# Shaping a minibinder against flavin reductase

A methionine on a β-strand of flavin reductase from Hyphomicrobiales offers a binder a flexible, greasy side chain, flanked by backbone available for hydrogen bonding. The starting design, a 68-residue minibinder, meets this region mainly with a short strand and its first helix.

Target sequence: MAWTSPQRSPIDRSEFAEAMSNLAATVCVVAAHWQGERQGRTATAVLSLSADPPSVLVSINRTCRLAELILATGRFSVAMLASNQETIADAFAGKFGDIDRFSVGDWQNWKSGAPRLSSAAASIECELIGSMSIPTHLVIAGAVVETKLVKEATPLLWHRRQYHRPTPLSGWPTLSSEEPQPWPTQAD

Starting binder: LELELPNPEDNELRAKMYKGLAQMALAMYGAGDEDFDLEDYEETMQDVRKRYKEDFGQDISSDELLAQ

All structures and binding changes here come from computational prediction, not measurement. Each candidate mutates the running best, initially the starting binder.

## Candidate 1

Assuming the G30A variant were built, would it beat the running best at binding the target?

Prediction: Probably not; they would be about even. In the first helix, glycine's backbone hydrogen bond with target S21 gives way to alanine's packing against M20 and L23. The trade seems balanced, and the mutation is not kept.

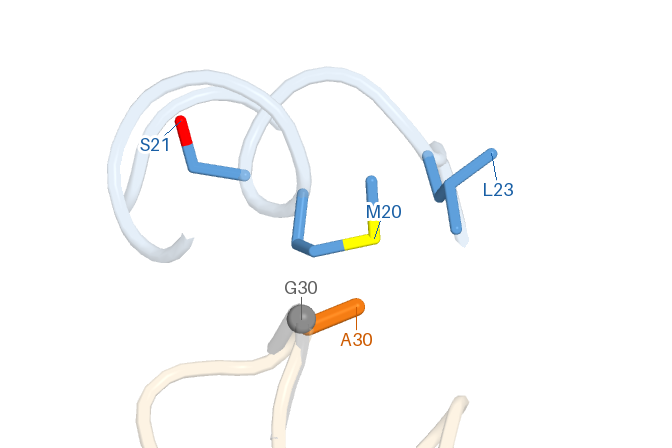
G30A beside target M20, S21 and L23, with the old side chain gray, the new one orange and target residues blue. Throughout, dashed lines are the polar contacts of just the one model drawn; the description keeps to bonds found in a majority of the models.

## Candidate 2

Do E4N, M17Y and D33T bring about stronger binding?

Prediction: No, modelled binding weakens greatly. Beforehand, binder E4 pairs with target S131, M17 rests on G130, S131, M132 and A141, and loop residue D33 grazes H137. The variant has no reliable placement. Tyrosine may crowd the methionine's site, but the three effects cannot be separated.

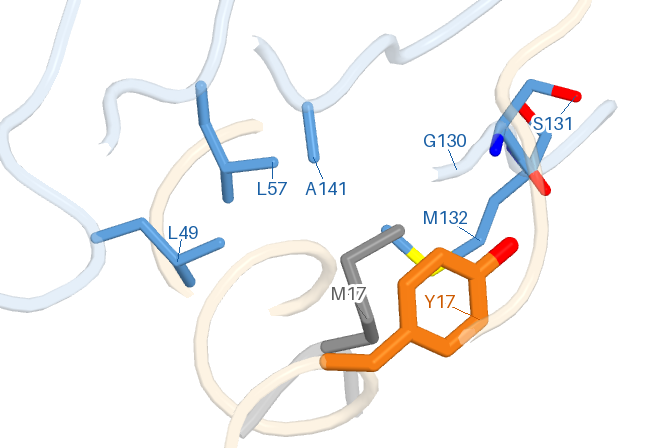
M17Y, laid onto the earlier pose, near target G130, S131, M132 and A141.

## Candidate 3

What is the expected affinity change for G30K?

Prediction: A decrease. Like alanine, lysine exchanges the bond to target S21 for contact with M20 and L23. Since alanine is tolerated, lysine's length or charge probably suits this nonpolar patch poorly.

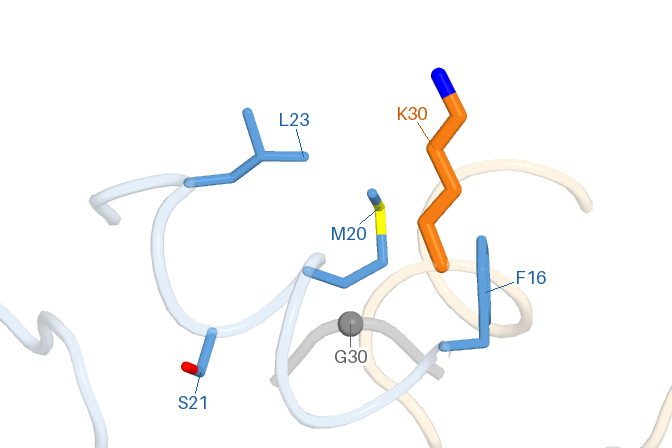
G30K with target F16, M20, S21 and L23.

## Candidate 4

Gain, loss or no change from L3I, E4Y and G30A?

Prediction: Gain, and all three are carried forward. On the binder's strand, I3 still meets target M132 and Y4 retains the backbone bond with S131. A30 again trades target S21 for M20 and L23. G30A alone changes little, so the strand mutations probably contribute, perhaps because isoleucine and tyrosine favor β-structure.

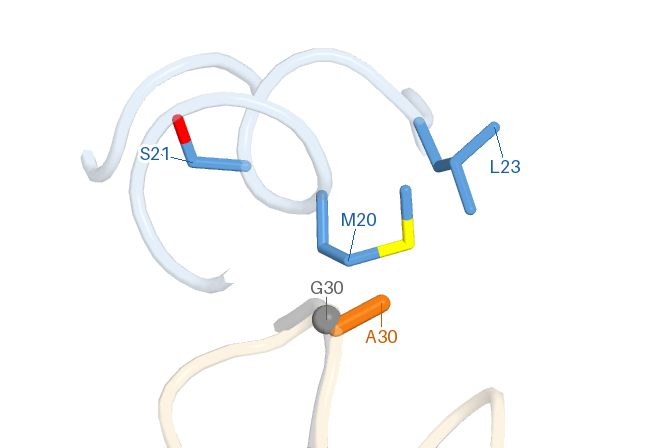
G30A with target M20, S21 and L23.

## Candidate 5

Is combining E2N, M24Y and Y29W harmful or helpful?

Prediction: Very harmful, apparently. In the running best, E2 pairs with target S133, Y29 touches F16, and M24 nestles among A45, L47, L57, V58, S59 and V139. No dependable complex emerges afterward. A rigid tyrosine may not fit that pocket, though the other mutations could share the blame.

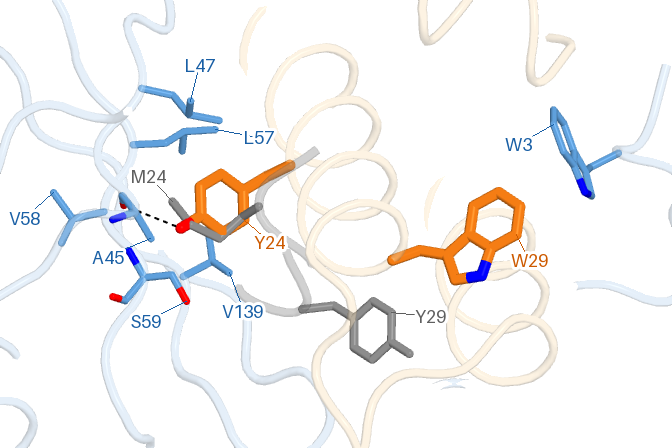
M24Y and Y29W with target W3, A45, L47, L57 and V139.

## Candidate 6

How does L1Q affect this binder compared with the running best?

Prediction: It probably underperforms by a wide margin. The terminal leucine only brushes target M132, S133 and I134, and glutamine makes no lasting contact. Binder P6 loses target I129, while Y4 gains I129 and G130 and M17 gains L57. These shifts do not explain so large a drop.

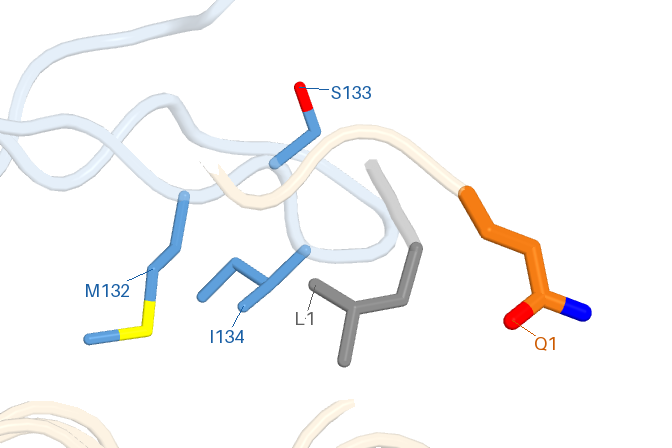
L1Q beside target M132, S133 and I134.

## Candidate 7

If built, would the L13I variant bind better than the running best?

Prediction: Probably not; it would fall short. Leucine in the first helix lightly touches target L49 and I129. Isoleucine holds neither, and binder K16 stops packing against S50. Branching near the backbone may suit this helix less well.

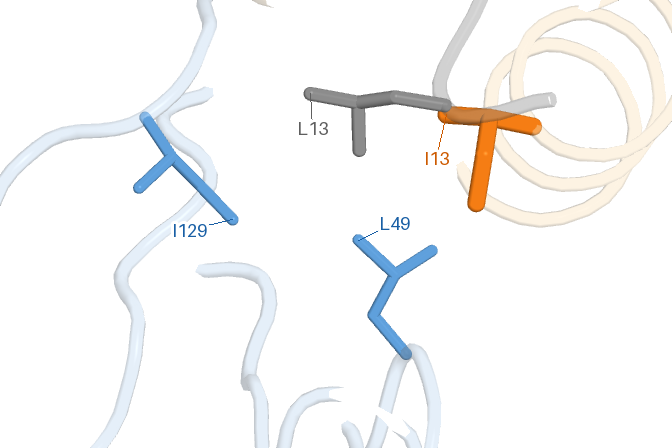
L13I with target L49 and I129.

## Candidate 8

Does M17F strengthen binding?

Prediction: No, binding is expected to weaken. Phenylalanine keeps target G130, S131 and A141 but exchanges M132 for L57. Some contacts form elsewhere, while binder K16, L21 and M28 lose packing against target S50, I134 and S59, respectively. The stiff ring may shift how the helix sits.

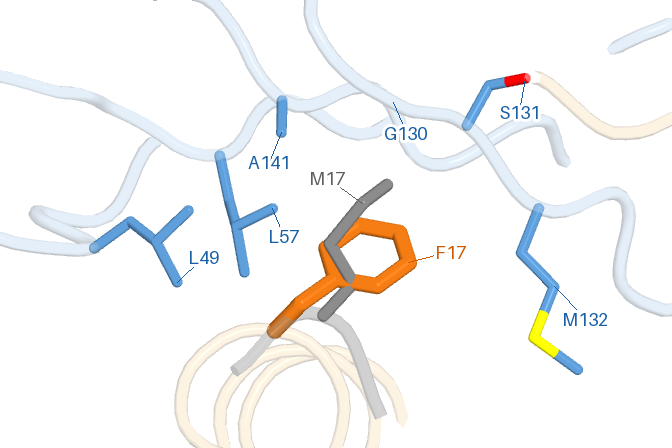
M17F among target L57, G130, S131, M132 and A141.

## Candidate 9

What affinity change is expected from I3W, Q23V and L38W?

Prediction: A large decrease. Each new side chain adds packing: binder W3 reaches target S131 as well as M132, V23 settles against L47, and W38 meets F16 as well as R13. However, the backbone bonds from binder E2 and Y4 to target S133 and S131 disappear. Lost strand pairing plausibly outweighs the extra contact, though no single mutation is isolated.

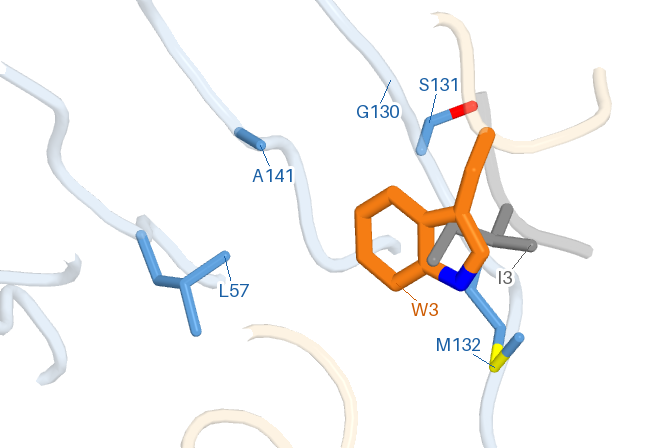
I3W near target G130, S131 and M132, with the old binder laid onto the new pose.

## Candidate 10

Gain, loss or no change from P6K?

Prediction: Gain, and P6K joins the running best. Proline, just past the binder's strand, leans on target I129 but has no amide hydrogen to donate. Lysine keeps that contact and adds a backbone hydrogen bond with I129, while binder Y4 gains G130 and L13 gains I129. The benefit likely comes from longer strand pairing more than from charge.

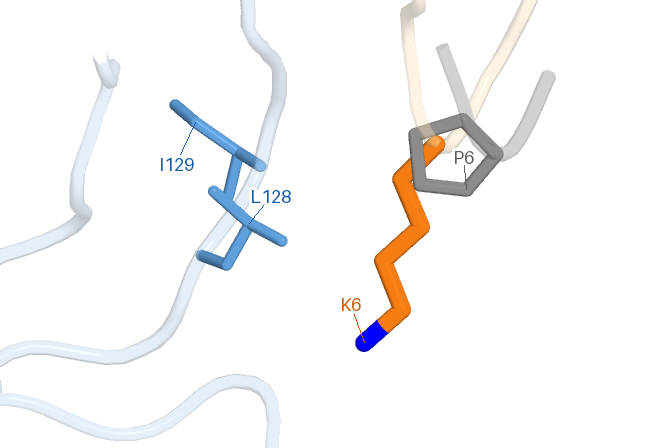
P6K beside target L128 and I129.

## Candidate 11

Is M24R harmful or helpful?

Prediction: Severely harmful, apparently. Arginine hydrogen-bonds to target S59 and the A45 backbone, but gives up methionine's contacts with L57, V58 and V139. Those bonds probably cannot repay the cost of placing a charge in a largely hydrophobic pocket.

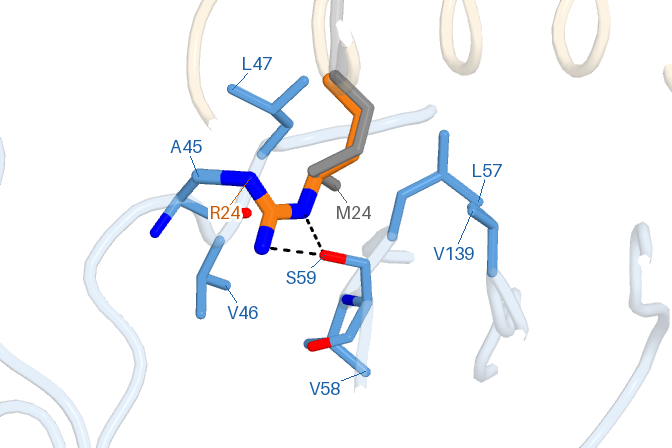
M24R among target A45, L47, L57, S59 and V139.

## Candidate 12

How does a binder with M24V, L26F and Q46W compare with the running best?

Prediction: It probably falls far behind. V24 retains target L47, L57 and V139 but loses A45, V58 and S59. F26 adds target F16 to M20, binder position 46 stays out of contact, and binder D33 loses its hydrogen bond to H137. An underfilled pocket is a plausible cause, although M24V is not tested alone.

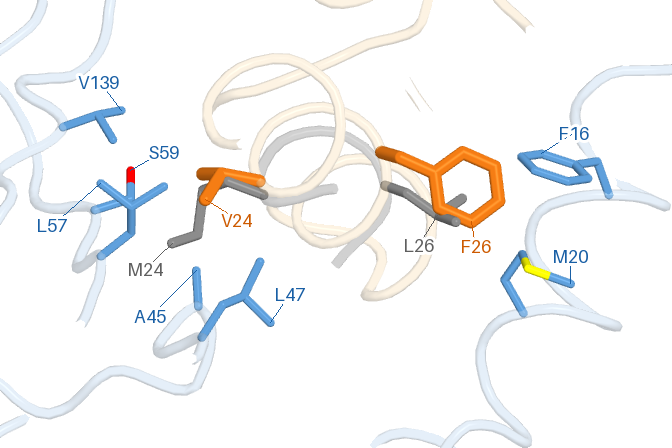
M24V and L26F with target F16, M20, L47, L57 and V139.

## Candidate 13

Would a variant built with L13K and Y18R beat the running best?

Prediction: Probably not; it would fall far short. Binder L13 lies against target I129 and Y18 skims M132, but after mutation the binder cannot be placed with confidence. Two added positive charges may be unwelcome beside these nonpolar residues.

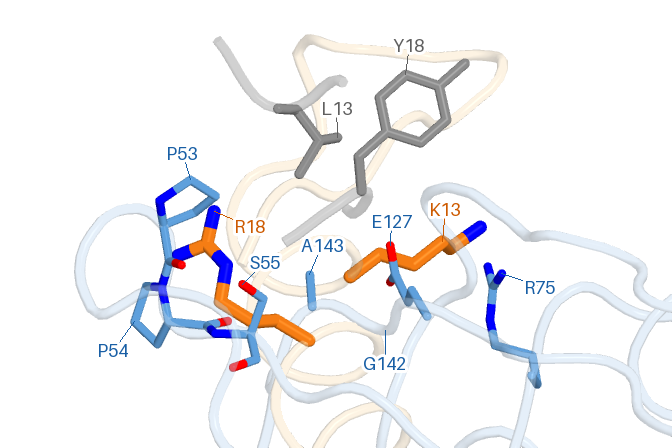
L13K and Y18R, laid onto the earlier pose, with target P53, P54, R75 and E127.

## Candidate 14

Do A27K and Q46K bring about stronger binding?

Prediction: Yes, stronger binding is predicted, and both are kept. A27 has no steady partner, whereas K27 reaches target A45 and L47, presumably through its hydrocarbon stem. Binder Y29, D33 and F36 gain backbone hydrogen bonds to target R13, while M28 loses S59 and D33 loses its bond to H137. Position 46, in the second helix, still makes no stable contact, so K27 is the likelier contributor, though neither is isolated.

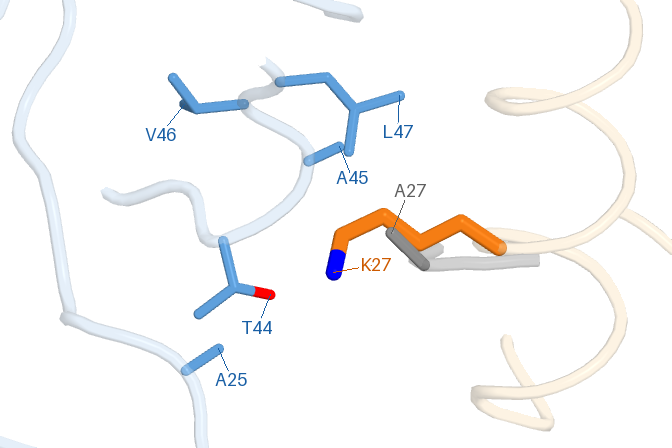
A27K with target T44, A45, V46 and L47.

## Candidate 15

What is the expected affinity change for E2I with D40Y?

Prediction: None to speak of, and neither is kept. I2 preserves the bond with target S133, which needs only backbone atoms. In the second helix, Y40 rests on target T136, which aspartate merely grazes, without evident benefit.

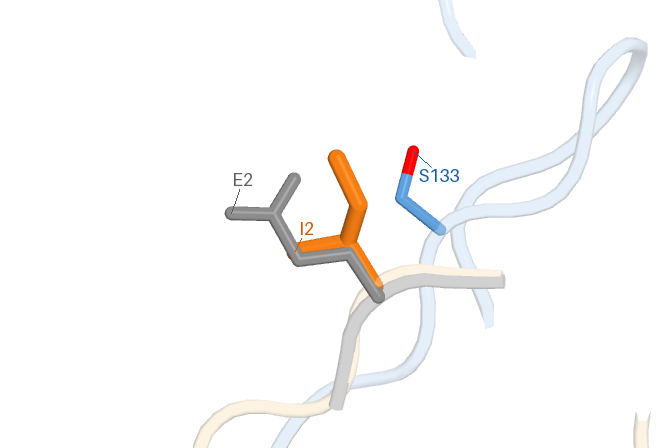
E2I beside target S133.

## Candidate 16

Gain, loss or no change from K16N, L26I and A30L?

Prediction: Loss. K16 both packs against and hydrogen-bonds to target S50, whereas the shorter asparagine scarcely reaches L49 and S50. Position 26 has no steady contact either way, and L30 meets target F16 and M20 as alanine does. Binder M24 also loses V139, and Y29 loses R13. Shortening position 16 or crowding position 30 could be responsible.

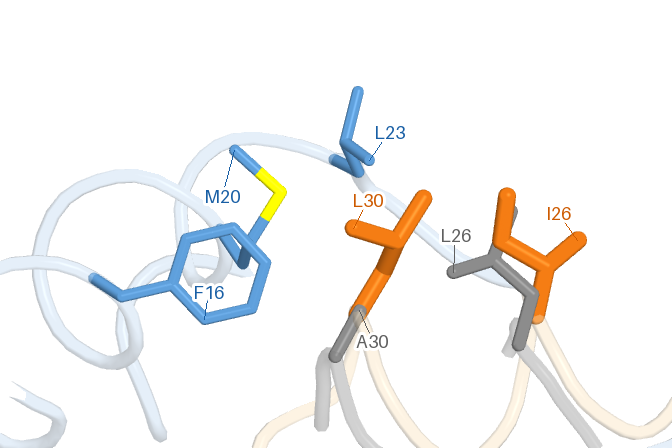
A30L and L26I with target F16, M20 and L23.

## Candidate 17

Are L5R and L21E harmful or helpful together?

Prediction: Very harmful, it seems. Strand residue L5 only brushes target I129 and G130, but helix residue L21 sits against M132, I134 and V139. The variant yields no trustworthy pose. A carboxylate in that hydrophobic cluster is the likelier problem, though L5R may contribute.

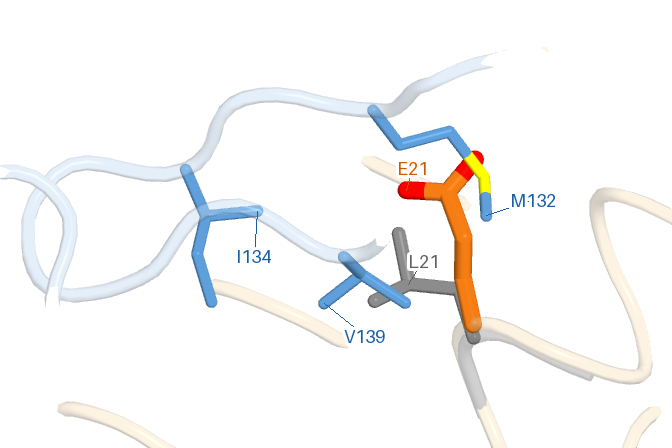
L21E, laid onto the earlier pose, with target M132, I134 and V139.

## What this target wants

The overall best is candidate 14, which carries L3I, E4Y, P6K, A27K, G30A and Q46K. Its interface is confidently modelled, and it is predicted to bind far better than the start.

Final binder: LEIYLKNPEDNELRAKMYKGLAQMALKMYAAGDEDFDLEDYEETMKDVRKRYKEDFGQDISSDELLAQ

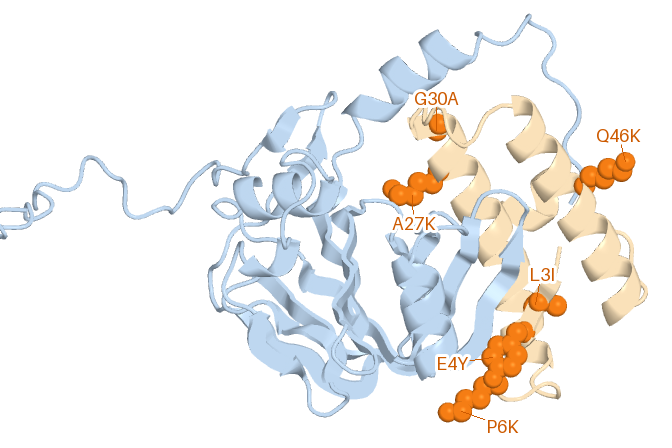
The final complex, with the target pale blue, the binder pale orange and side chains that differ from the start as orange spheres.

The predictions favor a binder strand whose positions 2, 4 and 6 pair with the backbone of target S133, S131 and I129. Side chains can vary there, but position 6 appears to benefit from a free backbone amide.

Along the first helix, they favor leucine at 13 and 21 and flexible methionine at 17 and 24, covering target I129, M132, I134 and the pocket around L57 and V139. At the margins, the favored design has long lysines at 16 and 27, reaching target S50 and A45/L47, and a small alanine at 30 against F16 and M20. Binder Y29, D33 and F36 hold target R13 through backbone hydrogen bonds.

Single mutations argue against glutamine at 1, isoleucine at 13, phenylalanine at 17, arginine at 24 and lysine at 30. Combined mutations warn, less certainly, against charging the helix's hydrophobic face, resizing position 24, or adding bulk at the expense of strand pairing.